The target is the flagellar secretion chaperone FliS from Gammaproteobacteria.

Target sequence: MSKKDPKTMYRASALDSYSKVDVETKTAVQNPHHLISLLFEKGCVLLRQSTEQLKRDDSDGFYKSTSHAMQIVVGLRGILDIENGGDLAAQLYETYTAIGLSLSKARNEKDLVAIEKLYTALNELRDGWEAIK

Starting minibinder sequence: MPSEFERFERREEEWIEADGLTPQQAARRQALFAFVYDLLGLDPDEPLPEDLTREAVAELFRARGVDDAEEFWRDYEAWRASR

The two are predicted to dock like this:
């Protein structure tokens, strides 16, 4: 029987319907977008937190928060599928690289305004990510 | 001194060399580690605790609705073994 028979379509429909409850699954039900969404959320929180820490002269907290935000930005860049993602993946890779380099500079200079701009940039990427899921 | 950006890139290079990862595998480990650092409230300058259990990791990931606990566990075991 061909791959277009009703049983093949039934399996696809069943996977879409109740994947969480019915999963003793022959297929992996994955939600890779949720990890990415949580990393975006935390990155934004960390950048905002770092501005608050800088304002109250909490240098140790500022360096820890911006270091953690850097870890997240590098991680977000690294999960891009450059080999198969075409022009969009290449553009995003360059964007995350620019964010990472700017964050390093802003961190070294304790540049509050630069960090606020980086927060805005990351949040715009997050909004774009959420719109295409 | 390397920039903070270069520090995390160098960490990935060390994993490639020590653990035989591709660059994409090392970067994905970085993303998963970043998530766990957040969950545990860890300082990025500190290593992950060496006494995590598979069950504790599974609970942390499940509590956040993230399905990648087994992938993290494999990376964590490899990292722990190679230190």

All structures and binding outcomes here are computational predictions, and none has been measured.

## Variant 1: Glu12Trp

Glu12, in the binder's first helix, only grazes the target's Val74. By the model's reckoning, Glu12Trp is a much weaker binder than the starting design, which remains the baseline, meaning the best design so far. The variant cannot be placed reliably on the target. A broad, rigid indole ring may be hard to accommodate here.

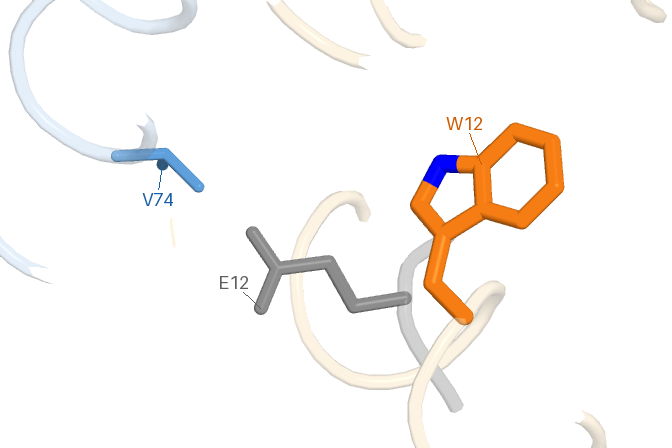
Glu12Trp near the target's Val74, with the old side chain in gray, the new one in orange and target residues in blue. Here and below, any dashes link polar atoms that lie close in one sampled model; the text follows the consensus of the predictions, so the two can differ.

## Variant 2: Glu4Val

Glu4, early in the first helix, lies against the target's Ser67, Met70 and Arg107, forming a hydrogen bond with the serine and a salt bridge with the arginine. Glu4Val raises predicted affinity and becomes the baseline.

Valine gives up those polar bonds but still touches the same residues and adds the target's Ser104. The binder's Asp45 replaces its Arg7 as a hydrogen-bond partner for Ser67. A compact nonpolar group beside Met70 seems to be worth more than the salt bridge.

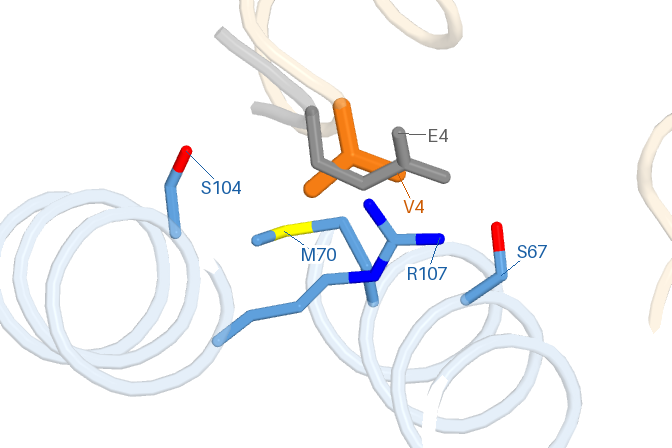
Glu4Val with the target's Ser67, Met70, Ser104 and Arg107.

## Variant 3: Asp43Glu

Asp43, in the loop after the binder's second helix, makes only marginal contact with the target's Lys64 in the baseline. The model says Asp43Glu greatly weakens the interface.

The longer side chain reaches Lys64 more fully, but the binder's Val4 loses the target's Ser104, and its Phe8 and Asp45 lose Ser67. Even with the charge preserved, one extra methylene may shift how the binder sits.

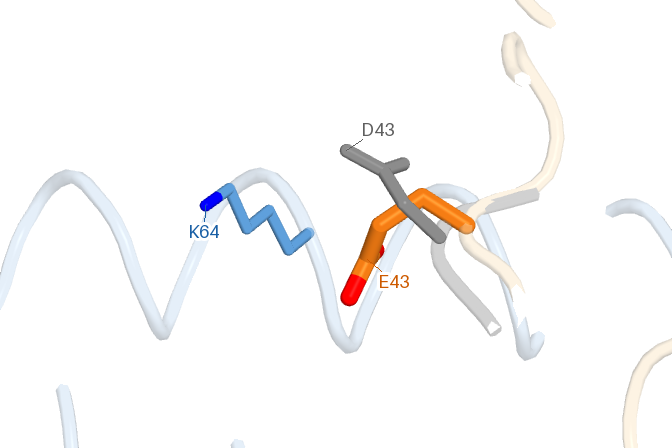
Asp43Glu beside the target's Lys64.

## Variant 4: Phe5Trp

Phe5, in the first helix, nestles among the target's Met70, Val74, Arg77, Thr97, Gly100 and Leu101. Phe5Trp gives a compromised affinity in the prediction.

Tryptophan picks up the target's Val73 but loses Arg77 and Thr97, while the binder's Val4 and Ala31 part from the target's Ser104 and Ile79, respectively. This largely hydrophobic pocket appears better sized for a single ring.

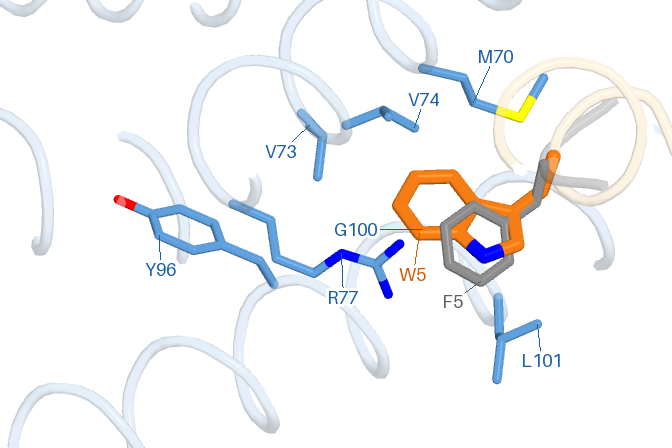
Phe5Trp among the target's Met70, Val73, Val74, Arg77, Tyr96, Gly100 and Leu101.

## Variant 5: Phe8Asp

Phe8, a helical turn beyond Phe5, covers the target's Ser67, Met70, Gln71 and Val74. The computed effect of Phe8Asp on binding is a large reduction, and no dependable bound structure emerges. The substitution removes a broad nonpolar surface and probably forces a charge against methionine and valine, which cannot compensate for the water it would shed.

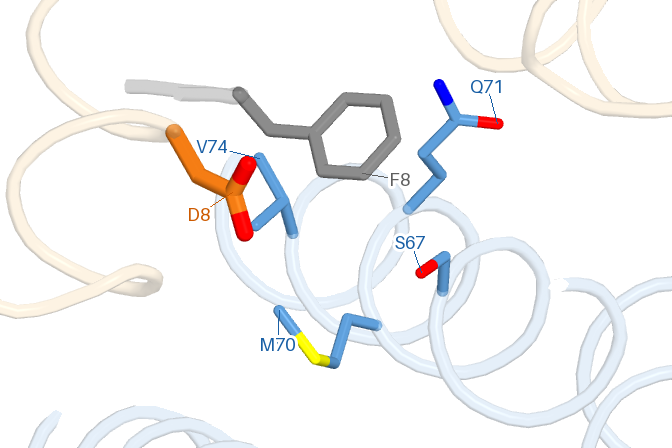
Phe8Asp with the target's Ser67, Met70, Gln71 and Val74.

## Variant 6: Val4Arg

The binder's Val4 rests against the target's Ser67, Met70, Ser104 and Arg107. Predicted binding of Val4Arg falls far short of the baseline.

Arginine keeps Met70 and forms a hydrogen bond involving the backbone with Ser104, but it loses Ser67 and brings a positive charge close to Arg107. Repulsion probably adds to a poor fit. Both long, charged residues seen at this position fare worse than valine.

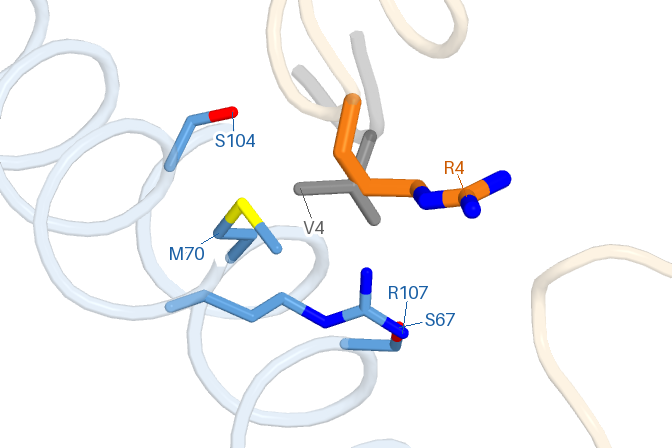
Val4Arg with the target's Ser67, Met70, Ser104 and Arg107.

## Variant 7: Phe8Gly

Phe8Gly removes the binder side chain that spans the target's Ser67, Met70, Gln71 and Val74. The model rates this variant a far weaker binder and finds no convincing way to dock it. Since glycine adds no charge, losing the ring may be damaging in itself, although glycine could also loosen the helix.

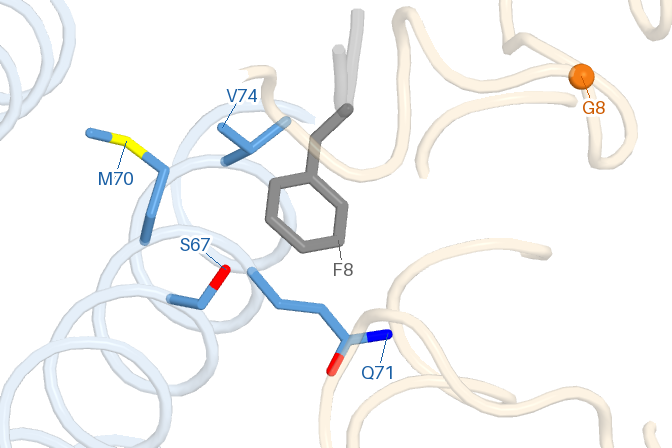
Phe8Gly laid onto the earlier design's pose, with the target's Ser67, Met70, Gln71 and Val74.

## Variant 8: Phe8His

Phe8His puts a different aromatic ring where the binder's phenylalanine meets the target's Ser67, Met70, Gln71 and Val74. It sharply lowers predicted affinity, and the binding mode is again uncertain. Histidine is smaller and more polar than phenylalanine. Taken with aspartate and glycine, it suggests that this patch needs a substantial hydrophobic surface, which aromaticity alone does not guarantee.

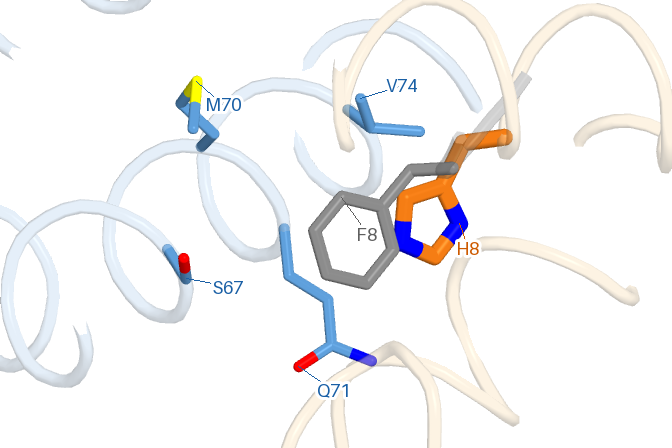
Phe8His with the target's Ser67, Met70, Gln71 and Val74.

## Variant 9: Glu9Ala

Glu9, in the first helix, forms a salt bridge with the target's Arg77. In the model, Glu9Ala severely weakens the interface.

Alanine only brushes Arg77 and the target's Val74, and several contacts of the binder's second helix rearrange. The likely cost is leaving the arginine without a polar partner, a role that a methyl group cannot fill.

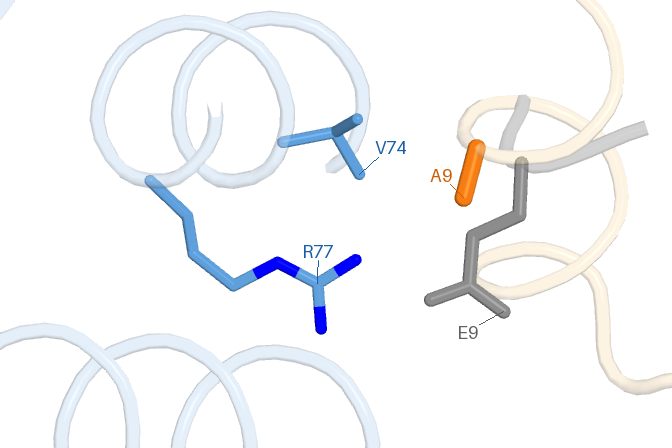
Glu9Ala near the target's Val74 and Arg77.

## Variant 10: Ala27Gly

Ala27, in the binder's second helix, sits against the target's Gly78. Ala27Gly gives an improved predicted affinity, and it joins Val4 in the baseline.

Glycine makes only faint contact with the target's Gly75 and Gly78. However, the binder's Gln30 now meets the target's Val74 and Gly75, while its Phe8 loses Ser67. Glycines leave a helix surface with little padding, so removing a methyl group opposite them may let the helices settle together more comfortably.

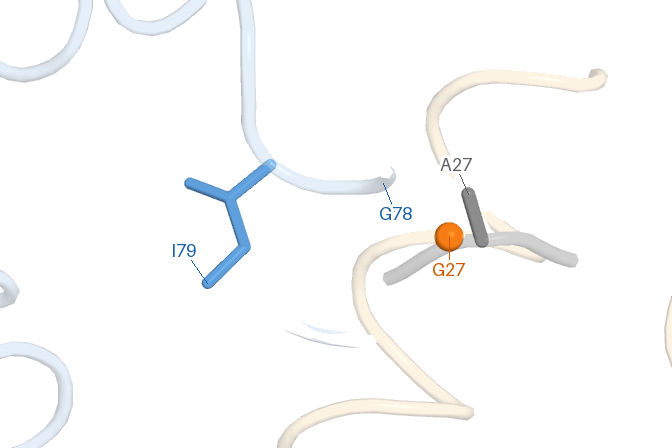
Ala27Gly opposite the target's Gly78 and Ile79.

## Variant 11: Glu9Tyr

The binder's Glu9 still pairs with the target's Arg77 through a salt bridge. The modelled effect of Glu9Tyr on binding is a reduction, so glutamate stays.

Tyrosine lies against Arg77, but the salt bridge is gone and no hydrogen bond replaces it. Touching the arginine may recover part of what alanine loses, yet it seems a poorer option than a direct polar bond.

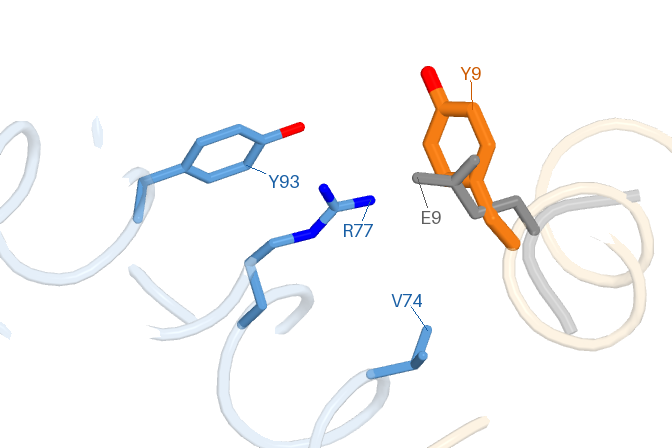
Glu9Tyr with the target's Val74, Arg77 and Tyr93.

## Variant 12: Asp67Phe

The binder's Asp67, in the loop after its third helix, just reaches the target's Asn31. Asp67Phe is predicted to underperform the baseline.

The ring settles against the target's Gln30, and other contacts are unchanged, so the contacts do not explain the decline. One possibility is that a large hydrophobic group finds little shelter at this polar edge.

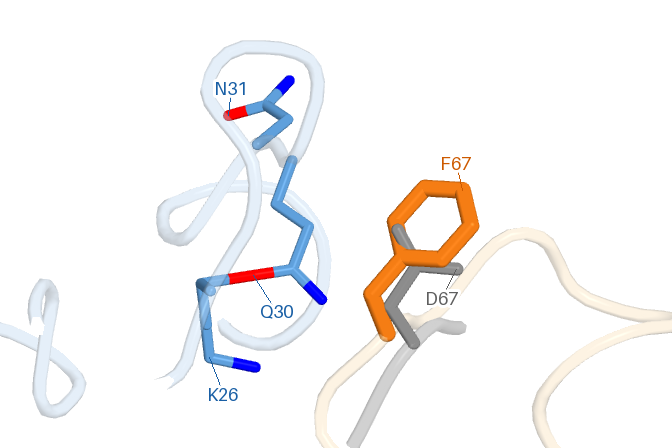
Asp67Phe near the target's Lys26, Gln30 and Asn31.

## Variant 13: Gly27Glu

The binder's Gly27 lightly touches the target's Gly75 and Gly78. By the model's estimate, Gly27Glu binds much more weakly than the baseline, and it has no trustworthy position on the target. If even alanine is less favorable than glycine here, a long, charged side chain probably has no room between the helices.

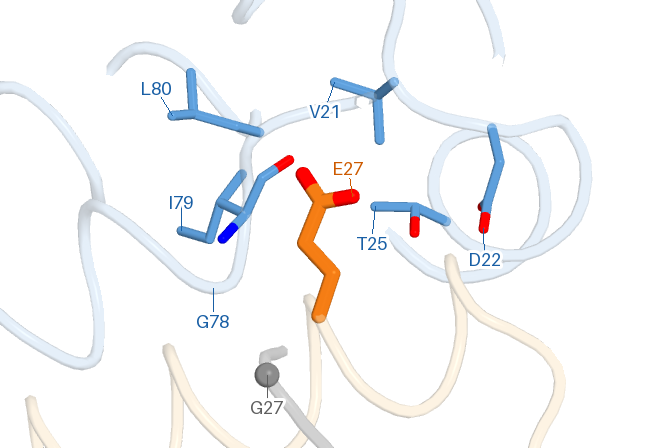
Gly27Glu laid onto the earlier design's pose, with the target's Val21, Asp22, Thr25, Gly78, Ile79 and Leu80.

## Variant 14: Ala34Met

Ala34, in the binder's second helix, tucks against the target's Gln71 and Ile72. Ala34Met lowers computed affinity by a wide margin.

Methionine keeps Gln71 but trades Ile72 for the target's His68. Some distance away, the binder's Val4 loses the target's Ser104 and Arg107. The added bulk may act as a wedge, disturbing the first helix as well as its own surroundings.

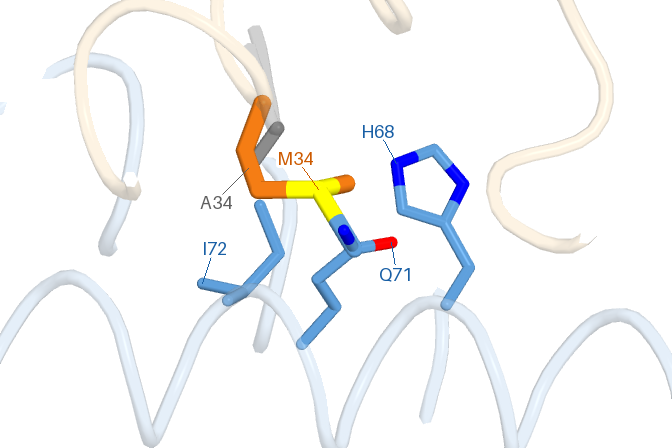
Ala34Met with the target's His68, Gln71 and Ile72.

## Variant 15: Ala34Phe

Ala34Phe puts a ring where the binder's methyl group meets the target's Gln71 and Ile72. The model says it weakens the interface considerably.

Phenylalanine touches Gln71 and the target's Val74 but misses Ile72. The binder's Val4 again loses Ser104 and Arg107, and its Phe5 comes away from the target's Met70. Similar damage from a flexible chain and a rigid ring points to size as the problem.

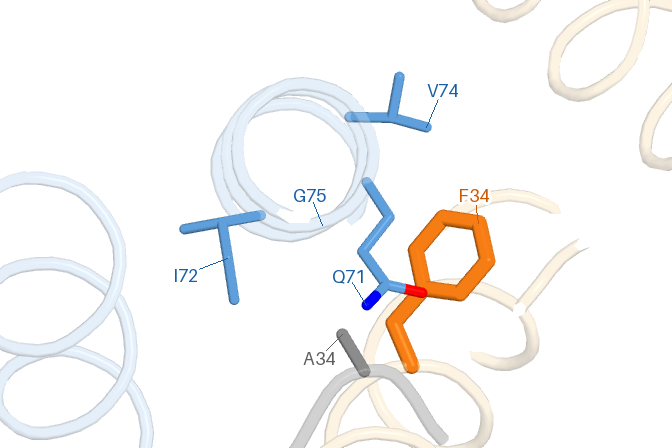
Ala34Phe with the target's Gln71, Ile72, Val74 and Gly75.

## Variant 16: Glu12Arg

The binder's Glu12 still makes only glancing contact with the target's Val74. Glu12Arg improves predicted affinity and is carried forward with Val4 and Gly27.

Arginine ends up near the target's Arg77, an arrangement that would normally be repulsive. The binder's Pro44 gains the target's Gln71, and its Gln30 loses Gly75. These contacts offer no clear explanation. Unlike tryptophan, arginine is flexible and easily hydrated, and it might help stabilize the binder's glutamate-rich first helix.

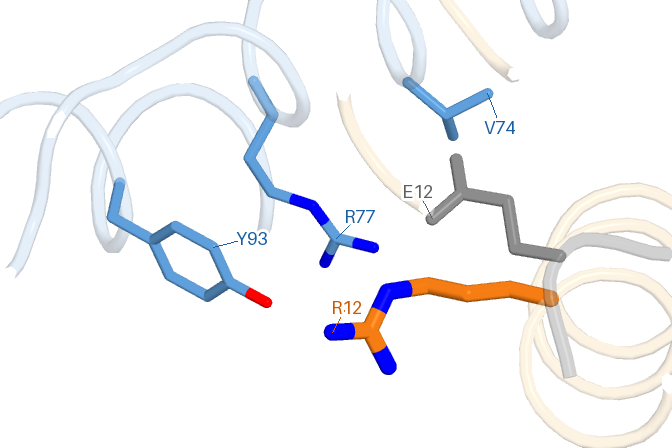
Glu12Arg with the target's Val74, Arg77 and Tyr93.

## Variant 17: Asp67Pro

In the new baseline, the binder's Asp67 lies against the target's Gln30. The predicted effect of Asp67Pro on binding is roughly neutral, and aspartate is retained.

Proline leaves Gln30 and only skims the target's Asn31. Neither that contact nor the negative charge appears essential. This loop position seems to tolerate a compact replacement better than the bulky phenylalanine.

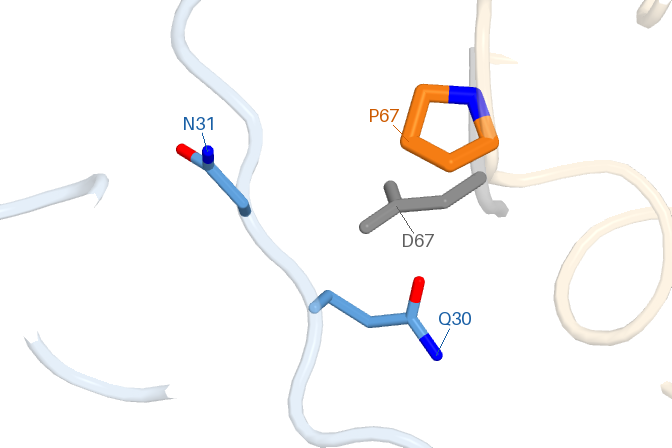
Asp67Pro near the target's Gln30 and Asn31.

## Variant 18: Glu9Gln

The binder's Glu9, now a turn away from its Arg12, maintains the salt bridge to the target's Arg77. Modelled binding of Glu9Gln is about level with the baseline, which stays unchanged.

Glutamine forms a hydrogen bond with Arg77, and Arg12 no longer sits close to that positive charge. Set beside alanine and tyrosine, this suggests that a polar bond matters more than a full negative charge. The comparison is imperfect, because only glutamine is tested with Arg12 present.

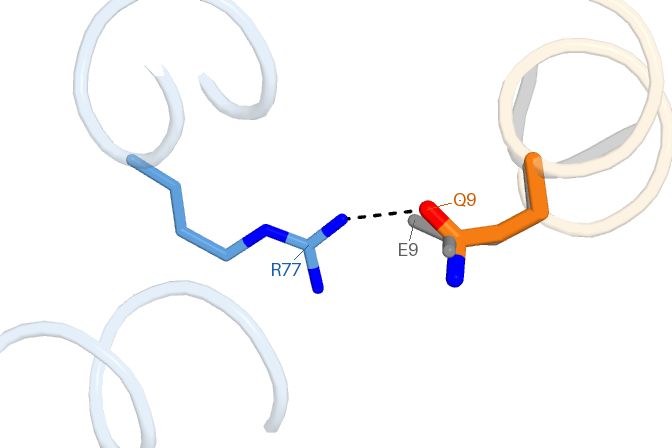
Glu9Gln beside the target's Arg77.

## The final design

The best design overall is Glu4Val/Glu12Arg/Ala27Gly. It is predicted to bind far better than the starting minibinder, and its interface is modelled with confidence.

Final sequence: MPSVFERFERRREEWIEADGLTPQQAGRRQALFAFVYDLLGLDPDEPLPEDLTREAVAELFRARGVDDAEEFWRDYEAWRASR

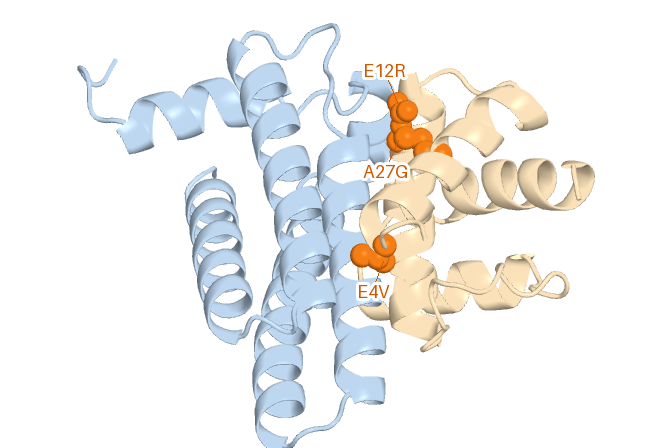
The final complex, with the target in pale blue, the binder in pale orange and the side chains that differ from the start as orange spheres.

## What FliS wants from a binder

The predictions favor a hydrophobic face on the binder's first helix, centered on the target's Met70 and Val74. Position 4 does best with a compact nonpolar valine, Phe5 fills the pocket toward the target's Gly100 and Leu101, and Phe8 covers the patch beside the target's Gln71. Next to this core, binder position 9 favors glutamate or glutamine, either of which can bond to the target's Arg77. Position 12 prefers arginine to glutamate or tryptophan, for uncertain reasons.

On the second helix, the predictions favor small residues: glycine at 27, facing the target's Gly75 and Gly78, and alanine at 34, against its Gln71 and Ile72. The binder's Phe35 also meets the target's Leu35 and Leu38, and its Asp38 forms a salt bridge with the target's Lys42, although neither position is tested.

The changes to avoid in the binder, according to the model, are arginine at 4, a larger ring at 5, a small or polar residue at 8, loss of the polar bond at 9, and added bulk at 27 or 34. In the loops, Asp43 is best left unlengthened, and position 67 accepts aspartate or proline more readily than phenylalanine.